# Notebook: an Antibody Fv Against a Nif11 Domain-Containing Protein

The target was a bacterial Nif11 domain-containing protein, possibly one domain of a longer chain.

Target sequence: MSTVQPKSEQLKKAVKWISEKRKENPDINLTKLVDQAGFQFDLSPKDSQFLLRLVRDDDSQNSA

Starting binder, VH and VL, each numbered sequentially along its own chain: VH: EVQLQQSGAEVVRSGASVKLSCTASGFTLIGRFIHWVKQRPEKGLEWIGWIDSDGEAIYVPKFQGKATMTADTSSNTAYLQLSSLTSEDTAVYYCNAYLSIDGTKGSYWGQGTLVTVSA VL: DIVMTQSQKFMSTSVGDRVSITCKASQNVSNLLAWYQQKPGQSPKLMIYSATSRLTGVPDRFTGSGSGTDFTLTISNMQSEDLADYFCQQQHSNPDTFGAGTKLELK

Modelled complex:
């Protein structure tokens, strides 16, 4: 088994982690969590941007 | 080699504006967040905010209206503009990024830019 | 704003000592706490992230501990190059806030 986690697994961990932090503090800034997740879970620039857009789309739907 | 190179020291008059730069080498601003931090000897470190990979900036409330952050991905440079300068703005200003490159985490700070506000 | 308190502004120490620097948060910050080292004329250097995780290249003698509101940076077998200012930073809630710092000095 590779010691490097698959890209989709790192992204899944990041999404799960953001969800957990959002439940702990519902008022937390989601882009702050994206920055932290990119660092903590070793996300690529592409995956970080995907995550940023994902949280912004979710935030926009909740606002509507 | 990952580096954040900041513009040189500034002496500016009270009431004026100044624009500081932070140029990245060894990584692209795309997909990254640039943080700006103010440091005064007796006041310690104060986080100003960050600019994200889409060019959207988030400011601490006390710096809204004072600070304007922008980024130019084509020149790989982030900017901090400070307006309506007073003696309270005299400080060293740092840019900073937290990066993971090939699984290796790092924190990279620019060398700091001293802004001195004169009367 | 979450206030980060480092009760000791200065600590006198000797090479070889075990040094513990404390940081208290006014509210629960989970494990979203970083420690920085800053030497005169230099920019801050990240040492510890997520309260306990040492950045690559940081010597093993640096240990971060704690969660919630009480955090400690411990330097075992202190070296002369460890003389610096040490700041904590919470990254839990906007605005990010820093402790006022603890400066290590030789006895």
């Amino acid at each position: 088994m590779s010691t490097v986690q698959p890209k989709s697994e790192q992204l899944k961990k990041a999404v799960k982690w953001i969800s957990e932090k959002r439940k702990e503090n519902p008022d937390i800034n989601l882009t702050k969590l994206v920055d932290q997740a990119g660092f903590q879970f070793d996300l690529s620039p592409k995956d970080s941007q995907f995550l940023l857009r994902l949280v912004r789309d979710d935030d926009s739907q909740n606002s509507a | 080699e990952v580096q954040l190179q900041q513009s040189g020291a500034e002496v500016v008059r009270s009431g004026a504006s100044v624009k500081l730069s932070c140029t990245a080498s060894g990584f692209t601003l795309i997909g990254r967040f640039i943080h700006w931090v103010k440091q005064r000897p007796e006041k310690g470190l104060e986080w100003i905010g960050w600019i994200d990979s889409d060019g959207e900036a988030i400011y601490v409330p006390k710096f809204q209206g004072k600070a304007t952050m922008t980024a130019d991905t084509s020149s790989n440079t982030a900017y901090l503009q400070l307006s309506s300068l007073t003696s309270e703005d005299t400080a060293v200003y740092y840019c900073n990024a937290y990066l993971s490159i090939d699984g290796t985490k790092g924190s990279y700070w620019g060398q700091g830019t001293l802004v001195t506000v004169s009367a | 704003d979450i206030v980060m308190t480092q009760s000791q502004k200065f600590m006198s120490t000797s090479v070889g000592d075990r040094v513990s620097i404390t940081c208290k948060a006014s509210q629960n910050v989970s494990n979203l706490l970083a420690w920085y080292q800053q030497k005169p004329g230099q920019s801050p250097k990240l040492m510890i992230y997520s309260a306990t995780s040492r950045l690559t290249g940081v010597p093993d003698r640096f240990t971060g501990s704690g969660s919630g509101t009480d955090f400690t940076l411990t330097i075992s077998n202190m070296q002369s190059e460890d003389l610096a200012d040490y700041f904590c930073q919470q990254q839990h809630s906007n605005p990010d806030t820093f402790g006022a710092g603890t400066k290590l000095e030789l006895k």

Every structure and every outcome below was computed; no affinity was measured.

## Heavy-chain loops and the edge of CDR-L3

The first candidate carried VH Gly106→Arg, late in CDR-H3. The glycine had made only light contact with target Phe39. Looking at Gly106→Arg, the predicted binding verdict was unfavorable, and the starting binder remained the working design. Arg106 still only grazed Phe39, while VL Ser50 gained a hydrogen bond to target Gln40. The contacts do not account for the decline, though a long, charged side chain that found no charged partner probably brought little benefit.

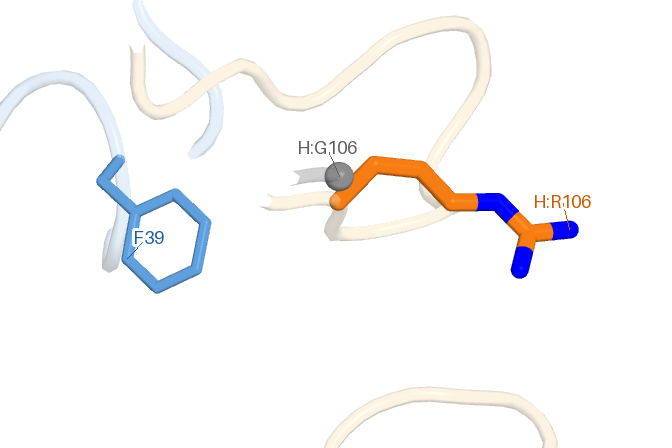
VH Gly106→Arg near target Phe39, with the old side chain in gray, the new one in orange and the target residue in blue. These views use one predicted model apiece and draw its polar contacts as dashes; the text goes by what most predictions agree on, which may be fewer bonds.

The next candidate paired two VH mutations, Ile30→Val in CDR-H1 and Gly103→Ser in CDR-H3. Ile30 had packed against target Gln49, and Gly103 had lightly met target Asp42. In terms of predicted binding, Ile30→Val/Gly103→Ser was neither a gain nor a loss relative to the working design, which was kept. Val30 made slight contact with target Pro45 and Gln49, and Ser103 stayed loosely against Asp42. Both replacements were modest in size, which probably explains why so little changed.

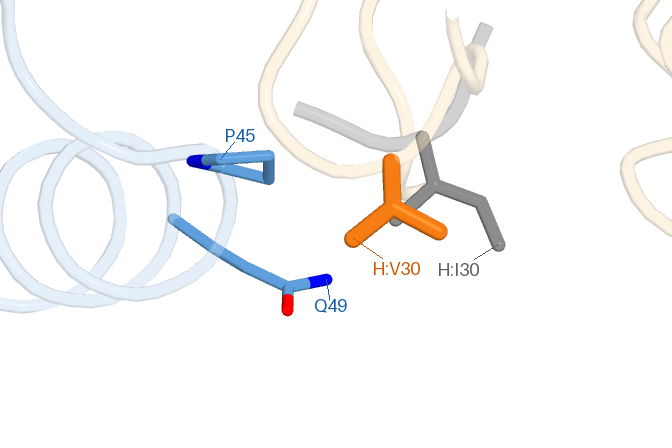
VH Ile30→Val in CDR-H1, shown with target Pro45 and Gln49.

A candidate spanning both chains followed: VH Asp52→Glu in CDR-H2 with VL Asp96→Gln in CDR-L3. Asp52 had packed against target Leu52 and formed a salt bridge with target Arg56; VL Asp96 had formed one with target Lys32. Mutation: VH Asp52→Glu/VL Asp96→Gln | predicted binding call: greatly weakened relative to the working design, which stood. The model placed this variant too uncertainly for its new contacts to be read. Glutamine carries no charge, so losing the attraction to Lys32 may have contributed, but the two mutations were not separated.

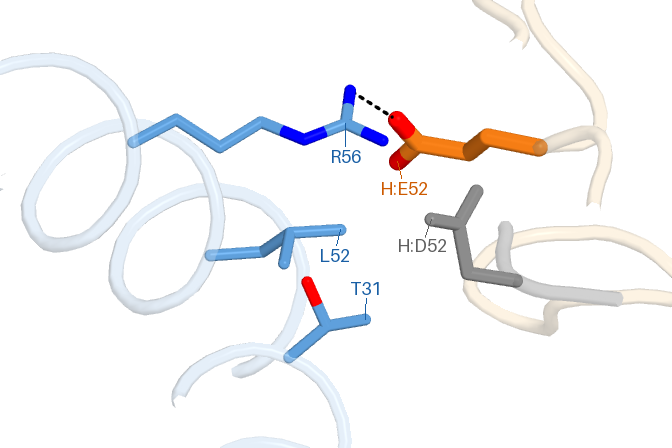
VH Asp52→Glu in CDR-H2, shown with target Thr31, Leu52 and Arg56.

Three VH mutations came together next: Ile30→Leu and Arg32→Trp in CDR-H1, and Tyr98→Arg in CDR-H3. In the working design Ile30 lay against target Gln49, Arg32 against target Pro45, and Tyr98 against target Phe39. Re: Ile30→Leu/Arg32→Trp/Tyr98→Arg on this binder, the prediction was that it would bind the target far more loosely, so nothing was carried forward. The modelled placement was again unreliable, leaving no contacts to compare. Giving up an aromatic ring opposite Phe39 is a plausible contributor, but any of the three could have done the damage.

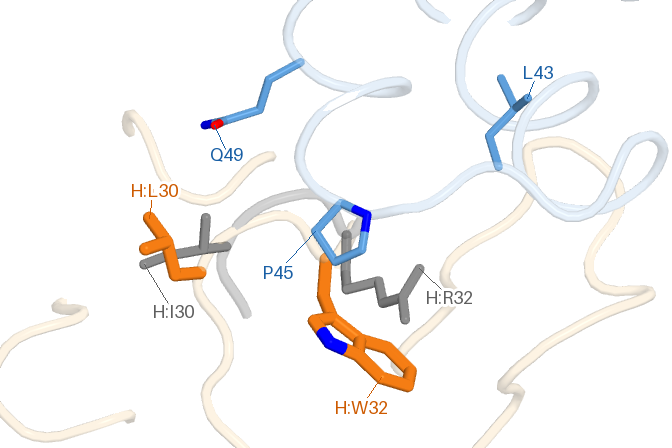
VH Arg32→Trp and Ile30→Leu, laid onto the earlier design's pose, with target Leu43, Pro45 and Gln49.

VH Gly103→His then tested a larger side chain in CDR-H3, by itself. The glycine's only contact was a light one with target Asp42. With the working design as the baseline, Gly103→His lowered predicted affinity for the target, and the mutation was dropped. His103 brushed target Gln10 as well as Asp42, and VL Ser50 again picked up a hydrogen bond to Gln40. These contacts look no poorer than before, so they do not explain the loss; the added bulk may have been unwelcome.

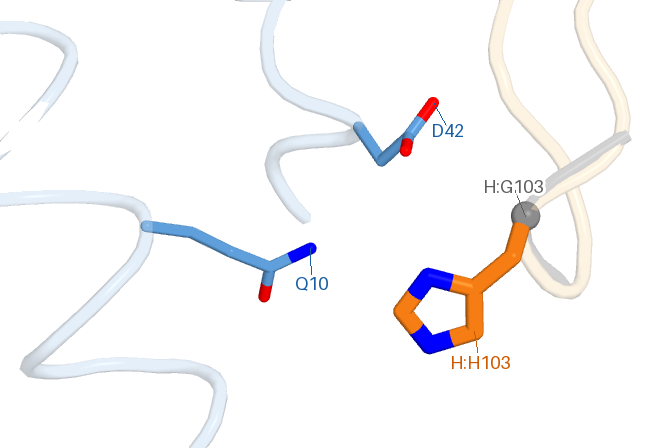
VH Gly103→His in CDR-H3, shown with target Gln10 and Asp42.

## CDR-L3 and CDR-H1 around Asn25 and Asp35

The next candidate changed one CDR-L3 residue, VL His92→Tyr. His92 had packed against target Asn25. Within the binder, the His92→Tyr change increased its predicted affinity for the target, and the mutant became the working design. Tyr92 kept the Asn25 contact and added packing against target Ile28. The likely reason is its larger aromatic side chain, which covered more of the target, including a hydrophobic residue.

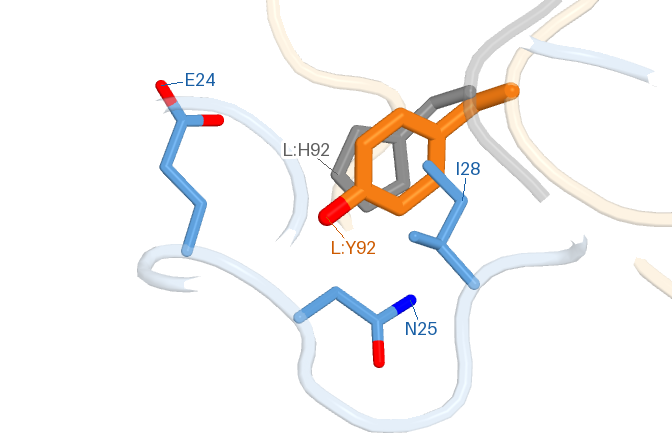
VL His92→Tyr in CDR-L3, shown with target Glu24, Asn25 and Ile28.

VH Phe33→Leu moved attention to CDR-H1. Phe33 had packed against four target residues: Thr31, Val34, Asp35 and Leu52. Looking at Phe33→Leu, the predicted binding verdict was neutral, and Phe33 was retained. Leu33 packed only against Asp35. VH His35 lost its hydrogen bond to Asp35, and VH Thr28 and Asp52 lost packing against Pro45 and Leu52. In exchange, VH Trp50 packed against target Asn29, and VH Glu56 packed against and hydrogen-bonded to Thr31. These gains probably offset the losses.

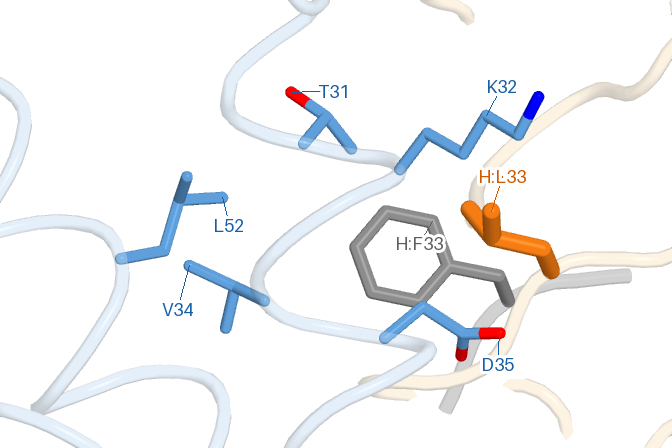
VH Phe33→Leu in CDR-H1, shown with target Thr31, Lys32, Val34, Asp35 and Leu52.

Another candidate joined VH Phe33→Arg to VL Tyr92→Gln. Phe33 still had its four packing partners, and Tyr92 lay against target Asn25 and Ile28. In terms of predicted binding, Phe33→Arg/Tyr92→Gln was a large step backward from the working design, which was left unchanged. Arg33 did form a salt bridge with Asp35 and a hydrogen bond to target Ser48, but Gln92 made only slight contact with Asn25 and Ile28. VH Trp50 stopped packing against Lys32, and VL Asn94 lost its hydrogen bond there. The new polar contacts evidently did not compensate, perhaps because two aromatic side chains had gone at once.

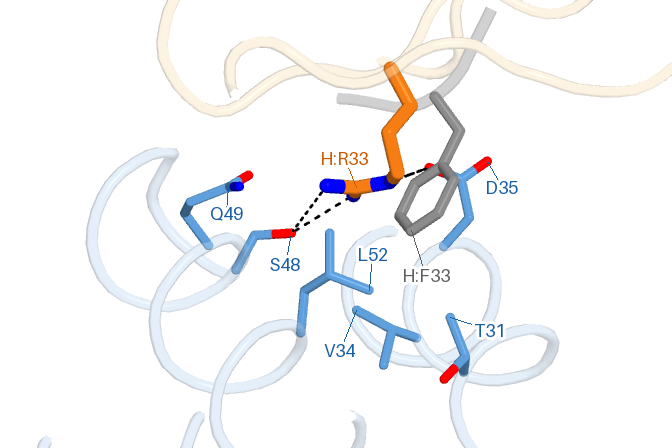
VH Phe33→Arg in CDR-H1, shown with target Thr31, Val34, Asp35, Ser48, Gln49 and Leu52.

## CDR-H3 and the VL framework at Phe39

The following candidate combined VH Tyr98→Trp in CDR-H3 with VL Leu32→Thr in CDR-L1. Tyr98 had packed against target Phe39, and Leu32 against target Trp17. Mutation: VH Tyr98→Trp/VL Leu32→Thr | predicted binding call: improved relative to the working design, which it replaced. Trp98 kept its place against Phe39, now joined by VH Ser100, while the backbones of VH Ile101 and Asp102 hydrogen-bonded to Asp42. Thr32 touched only Gln36, and lightly. There were costs too: VH Lys105 lost its salt bridge with Asp42, and VL Tyr92 its packing against Asn25. A larger aromatic surface against Phe39 probably helped, but the pair was not tested apart.

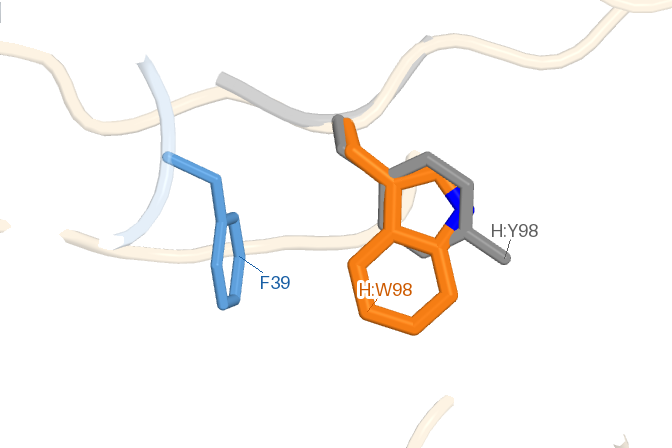
VH Tyr98→Trp in CDR-H3, shown with target Phe39.

Next came VH Gly103→Gln with VL Tyr49→Phe, the latter in the framework. Gly103 now made a backbone hydrogen bond to Asp42, and Tyr49 packed against Phe39. Re: Gly103→Gln/Tyr49→Phe on this binder, the prediction was that it would bind the target much more loosely; the working design held. The whole modelled pose shifted. Neither new residue kept a steady contact with the target, and the backbone hydrogen bonds from VH Ile101 and Asp102 to Asp42 disappeared. Glutamine's extra bulk may have disturbed the loop, though the loss of tyrosine's hydroxyl cannot be excluded.

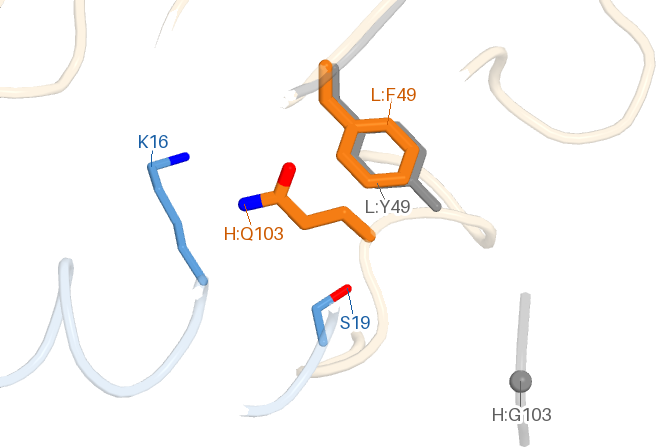
VH Gly103→Gln and VL Tyr49→Phe, with the old binder laid onto the new pose, beside target Lys16 and Ser19.

VL Tyr49→Phe returned in a triple candidate with VH Gly31→Tyr in CDR-H1 and VH Leu99→Glu in CDR-H3. Gly31 had lightly touched target Pro45, Ser48 and Gln49; Leu99 had grazed Phe39; Tyr49 had packed against Phe39. With the working design as the baseline, Gly31→Tyr/Leu99→Glu/Tyr49→Phe sharply lowered predicted affinity for the target, and none was kept. No dependable placement emerged, so the contacts offer no explanation. An acidic side chain close to hydrophobic Phe39 is one likely problem among three possible ones.

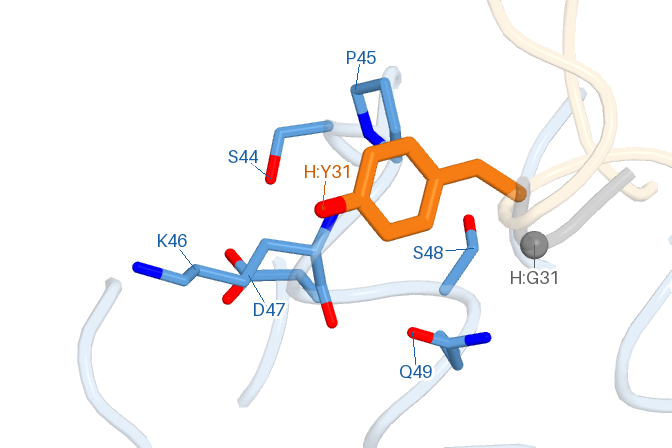
VH Gly31→Tyr, laid onto the earlier design's pose, with target Ser44, Pro45, Lys46, Asp47, Ser48 and Gln49.

## CDR-H1 and its neighbors

VH Gly31→Leu was then tried alone, in place of the glycine that lightly touched Pro45, Ser48 and Gln49. Within the binder, the Gly31→Leu change greatly decreased its predicted affinity for the target, and Gly31 stayed. Leu31 packed against Gln49, and VH Lys105 formed a salt bridge with Asp42. However, VH Thr28, Phe33 and Asp52 lost packing against Pro45, Val34 and Leu52 respectively. The larger side chain probably crowded its neighbors out of their contacts.

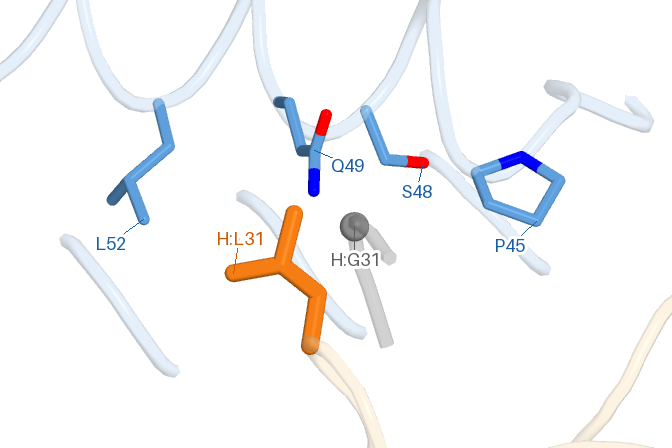
VH Gly31→Leu in CDR-H1, shown with target Pro45, Ser48, Gln49 and Leu52.

Another VH triple brought together Arg32→Ser and Phe33→Glu in CDR-H1 with Trp98→Tyr in CDR-H3. Arg32 had lightly touched target Leu43 and Pro45, Phe33 had packed against Thr31, Val34 and Asp35, and Trp98 against Phe39. Looking at Arg32→Ser/Phe33→Glu/Trp98→Tyr, the predicted binding verdict was strongly unfavorable, and the working design was unchanged. The model could not settle on a trustworthy arrangement. Glu33 would have brought negative charge toward Asp35, so repulsion may have contributed, but the individual effects remain unknown.

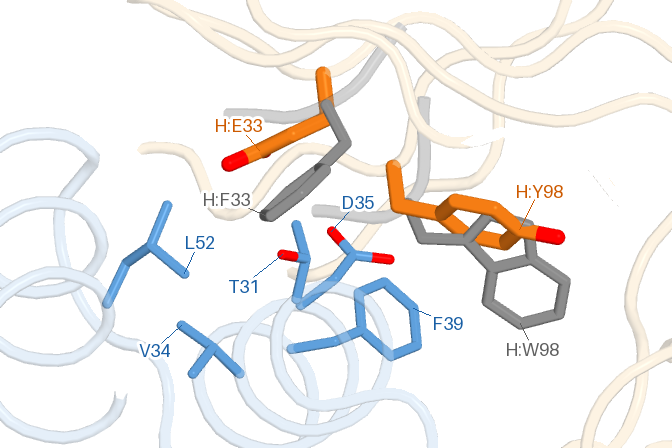
VH Phe33→Glu and Trp98→Tyr, shown with target Thr31, Val34, Asp35, Phe39 and Leu52.

The next VH candidate carried Gly31→Gln in CDR-H1, Ile58→Tyr in CDR-H2 and Lys105→Ile in CDR-H3. Gly31 and Ile58 had made only light contacts, the latter with target Asn29 and Thr31. Lys105 had packed against Phe39 and Gln40 and hydrogen-bonded to their backbones. In terms of predicted binding, Gly31→Gln/Ile58→Tyr/Lys105→Ile was a large step backward from the working design, which was retained. Its placement was too uncertain to yield contacts. Isoleucine's side chain cannot replace lysine's hydrogen bonds, a likely but unisolated part of the loss.

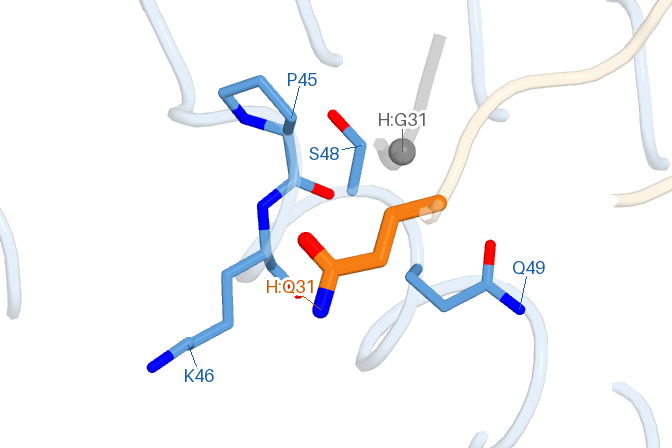
VH Gly31→Gln in CDR-H1, shown with target Pro45, Lys46, Ser48 and Gln49.

VH Phe33→Leu reappeared alongside VH Ile58→Val and VL Pro95→Val in CDR-L3. Phe33 packed against Thr31, Val34 and Asp35; Ile58 lightly touched Asn29 and Thr31; Pro95 had no steady target contact. Mutation: VH Phe33→Leu/VH Ile58→Val/VL Pro95→Val | predicted binding call: improved relative to the working design, and all three were carried forward. Leu33 kept only Asp35, Val58 lightly met Asn29, and Val95 lightly met Lys32. VH Trp50 now packed against Asn29, and VH Glu56 hydrogen-bonded to Asn29 and Thr31, while VH Asp52 lost its salt bridge with Arg56. Smaller side chains at VH 33 and 58 may have favored the new CDR-H2 contacts, but no single mutation earns the credit.

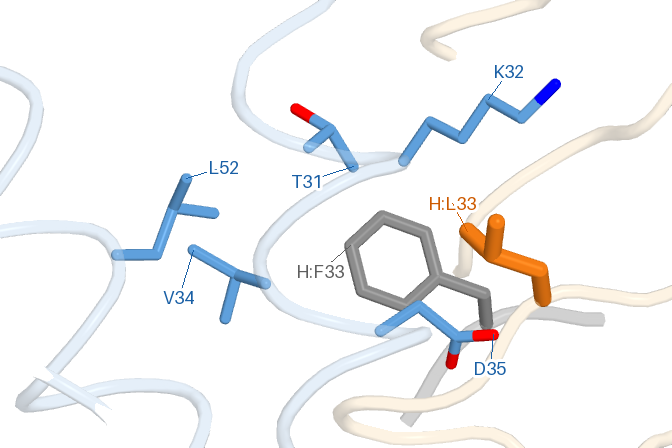
VH Phe33→Leu in CDR-H1, shown with target Thr31, Lys32, Val34, Asp35 and Leu52.

That candidate was the overall best, with a large predicted improvement over the starting binder.

Best design, VH and VL: VH: EVQLQQSGAEVVRSGASVKLSCTASGFTLIGRLIHWVKQRPEKGLEWIGWIDSDGEAVYVPKFQGKATMTADTSSNTAYLQLSSLTSEDTAVYYCNAWLSIDGTKGSYWGQGTLVTVSA VL: DIVMTQSQKFMSTSVGDRVSITCKASQNVSNTLAWYQQKPGQSPKLMIYSATSRLTGVPDRFTGSGSGTDFTLTISNMQSEDLADYFCQQQYSNVDTFGAGTKLELK

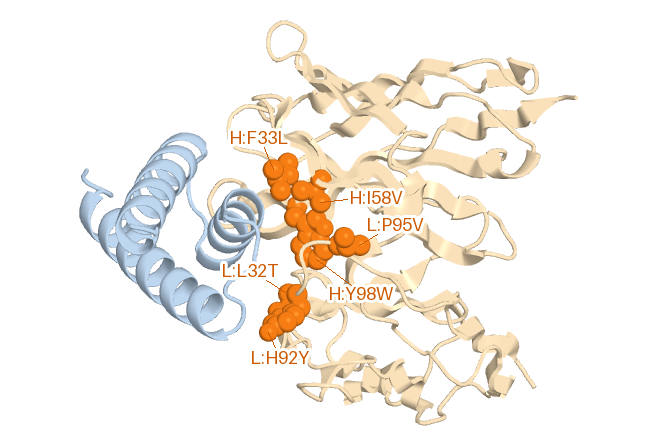
The whole final complex, with the target in pale blue, the binder in pale orange and the side chains that differ from the start as orange spheres.

## What this target wants from a binder

The predictions favor a broad aromatic side chain at VH 98 against target Phe39. Tryptophan was present in the improved designs, although its arrival coincided with VL Leu32→Thr. VL Tyr49 packs against the same phenylalanine and is worth keeping: both candidates with Phe49 fared much worse, but always with other changes. VH Lys105 combines packing near Phe39 and Gln40 with polar contacts, so a purely hydrophobic replacement looks risky.

At VL 92, tyrosine is the clearest single gain, favored over histidine beside Asn25 and Ile28. VL Asp96 suits the positive charge of Lys32. VH Glu56 complements Arg56 and can also hydrogen-bond to Asn29 and Thr31.

VH 33 tolerated either phenylalanine or leucine; the charged replacements appeared only in much weaker combinations. VH Gly31 should stay small: leucine alone was predicted to be very damaging. VH Gly103 also favors little bulk, since histidine alone weakened predicted binding while serine passed without harm beside Ile30→Val. Arginine at VH 106 is best avoided. Above all, the predictions favor preserving the packing around Phe39 and the contacts around Lys32, and judging a new polar contact by what it displaces.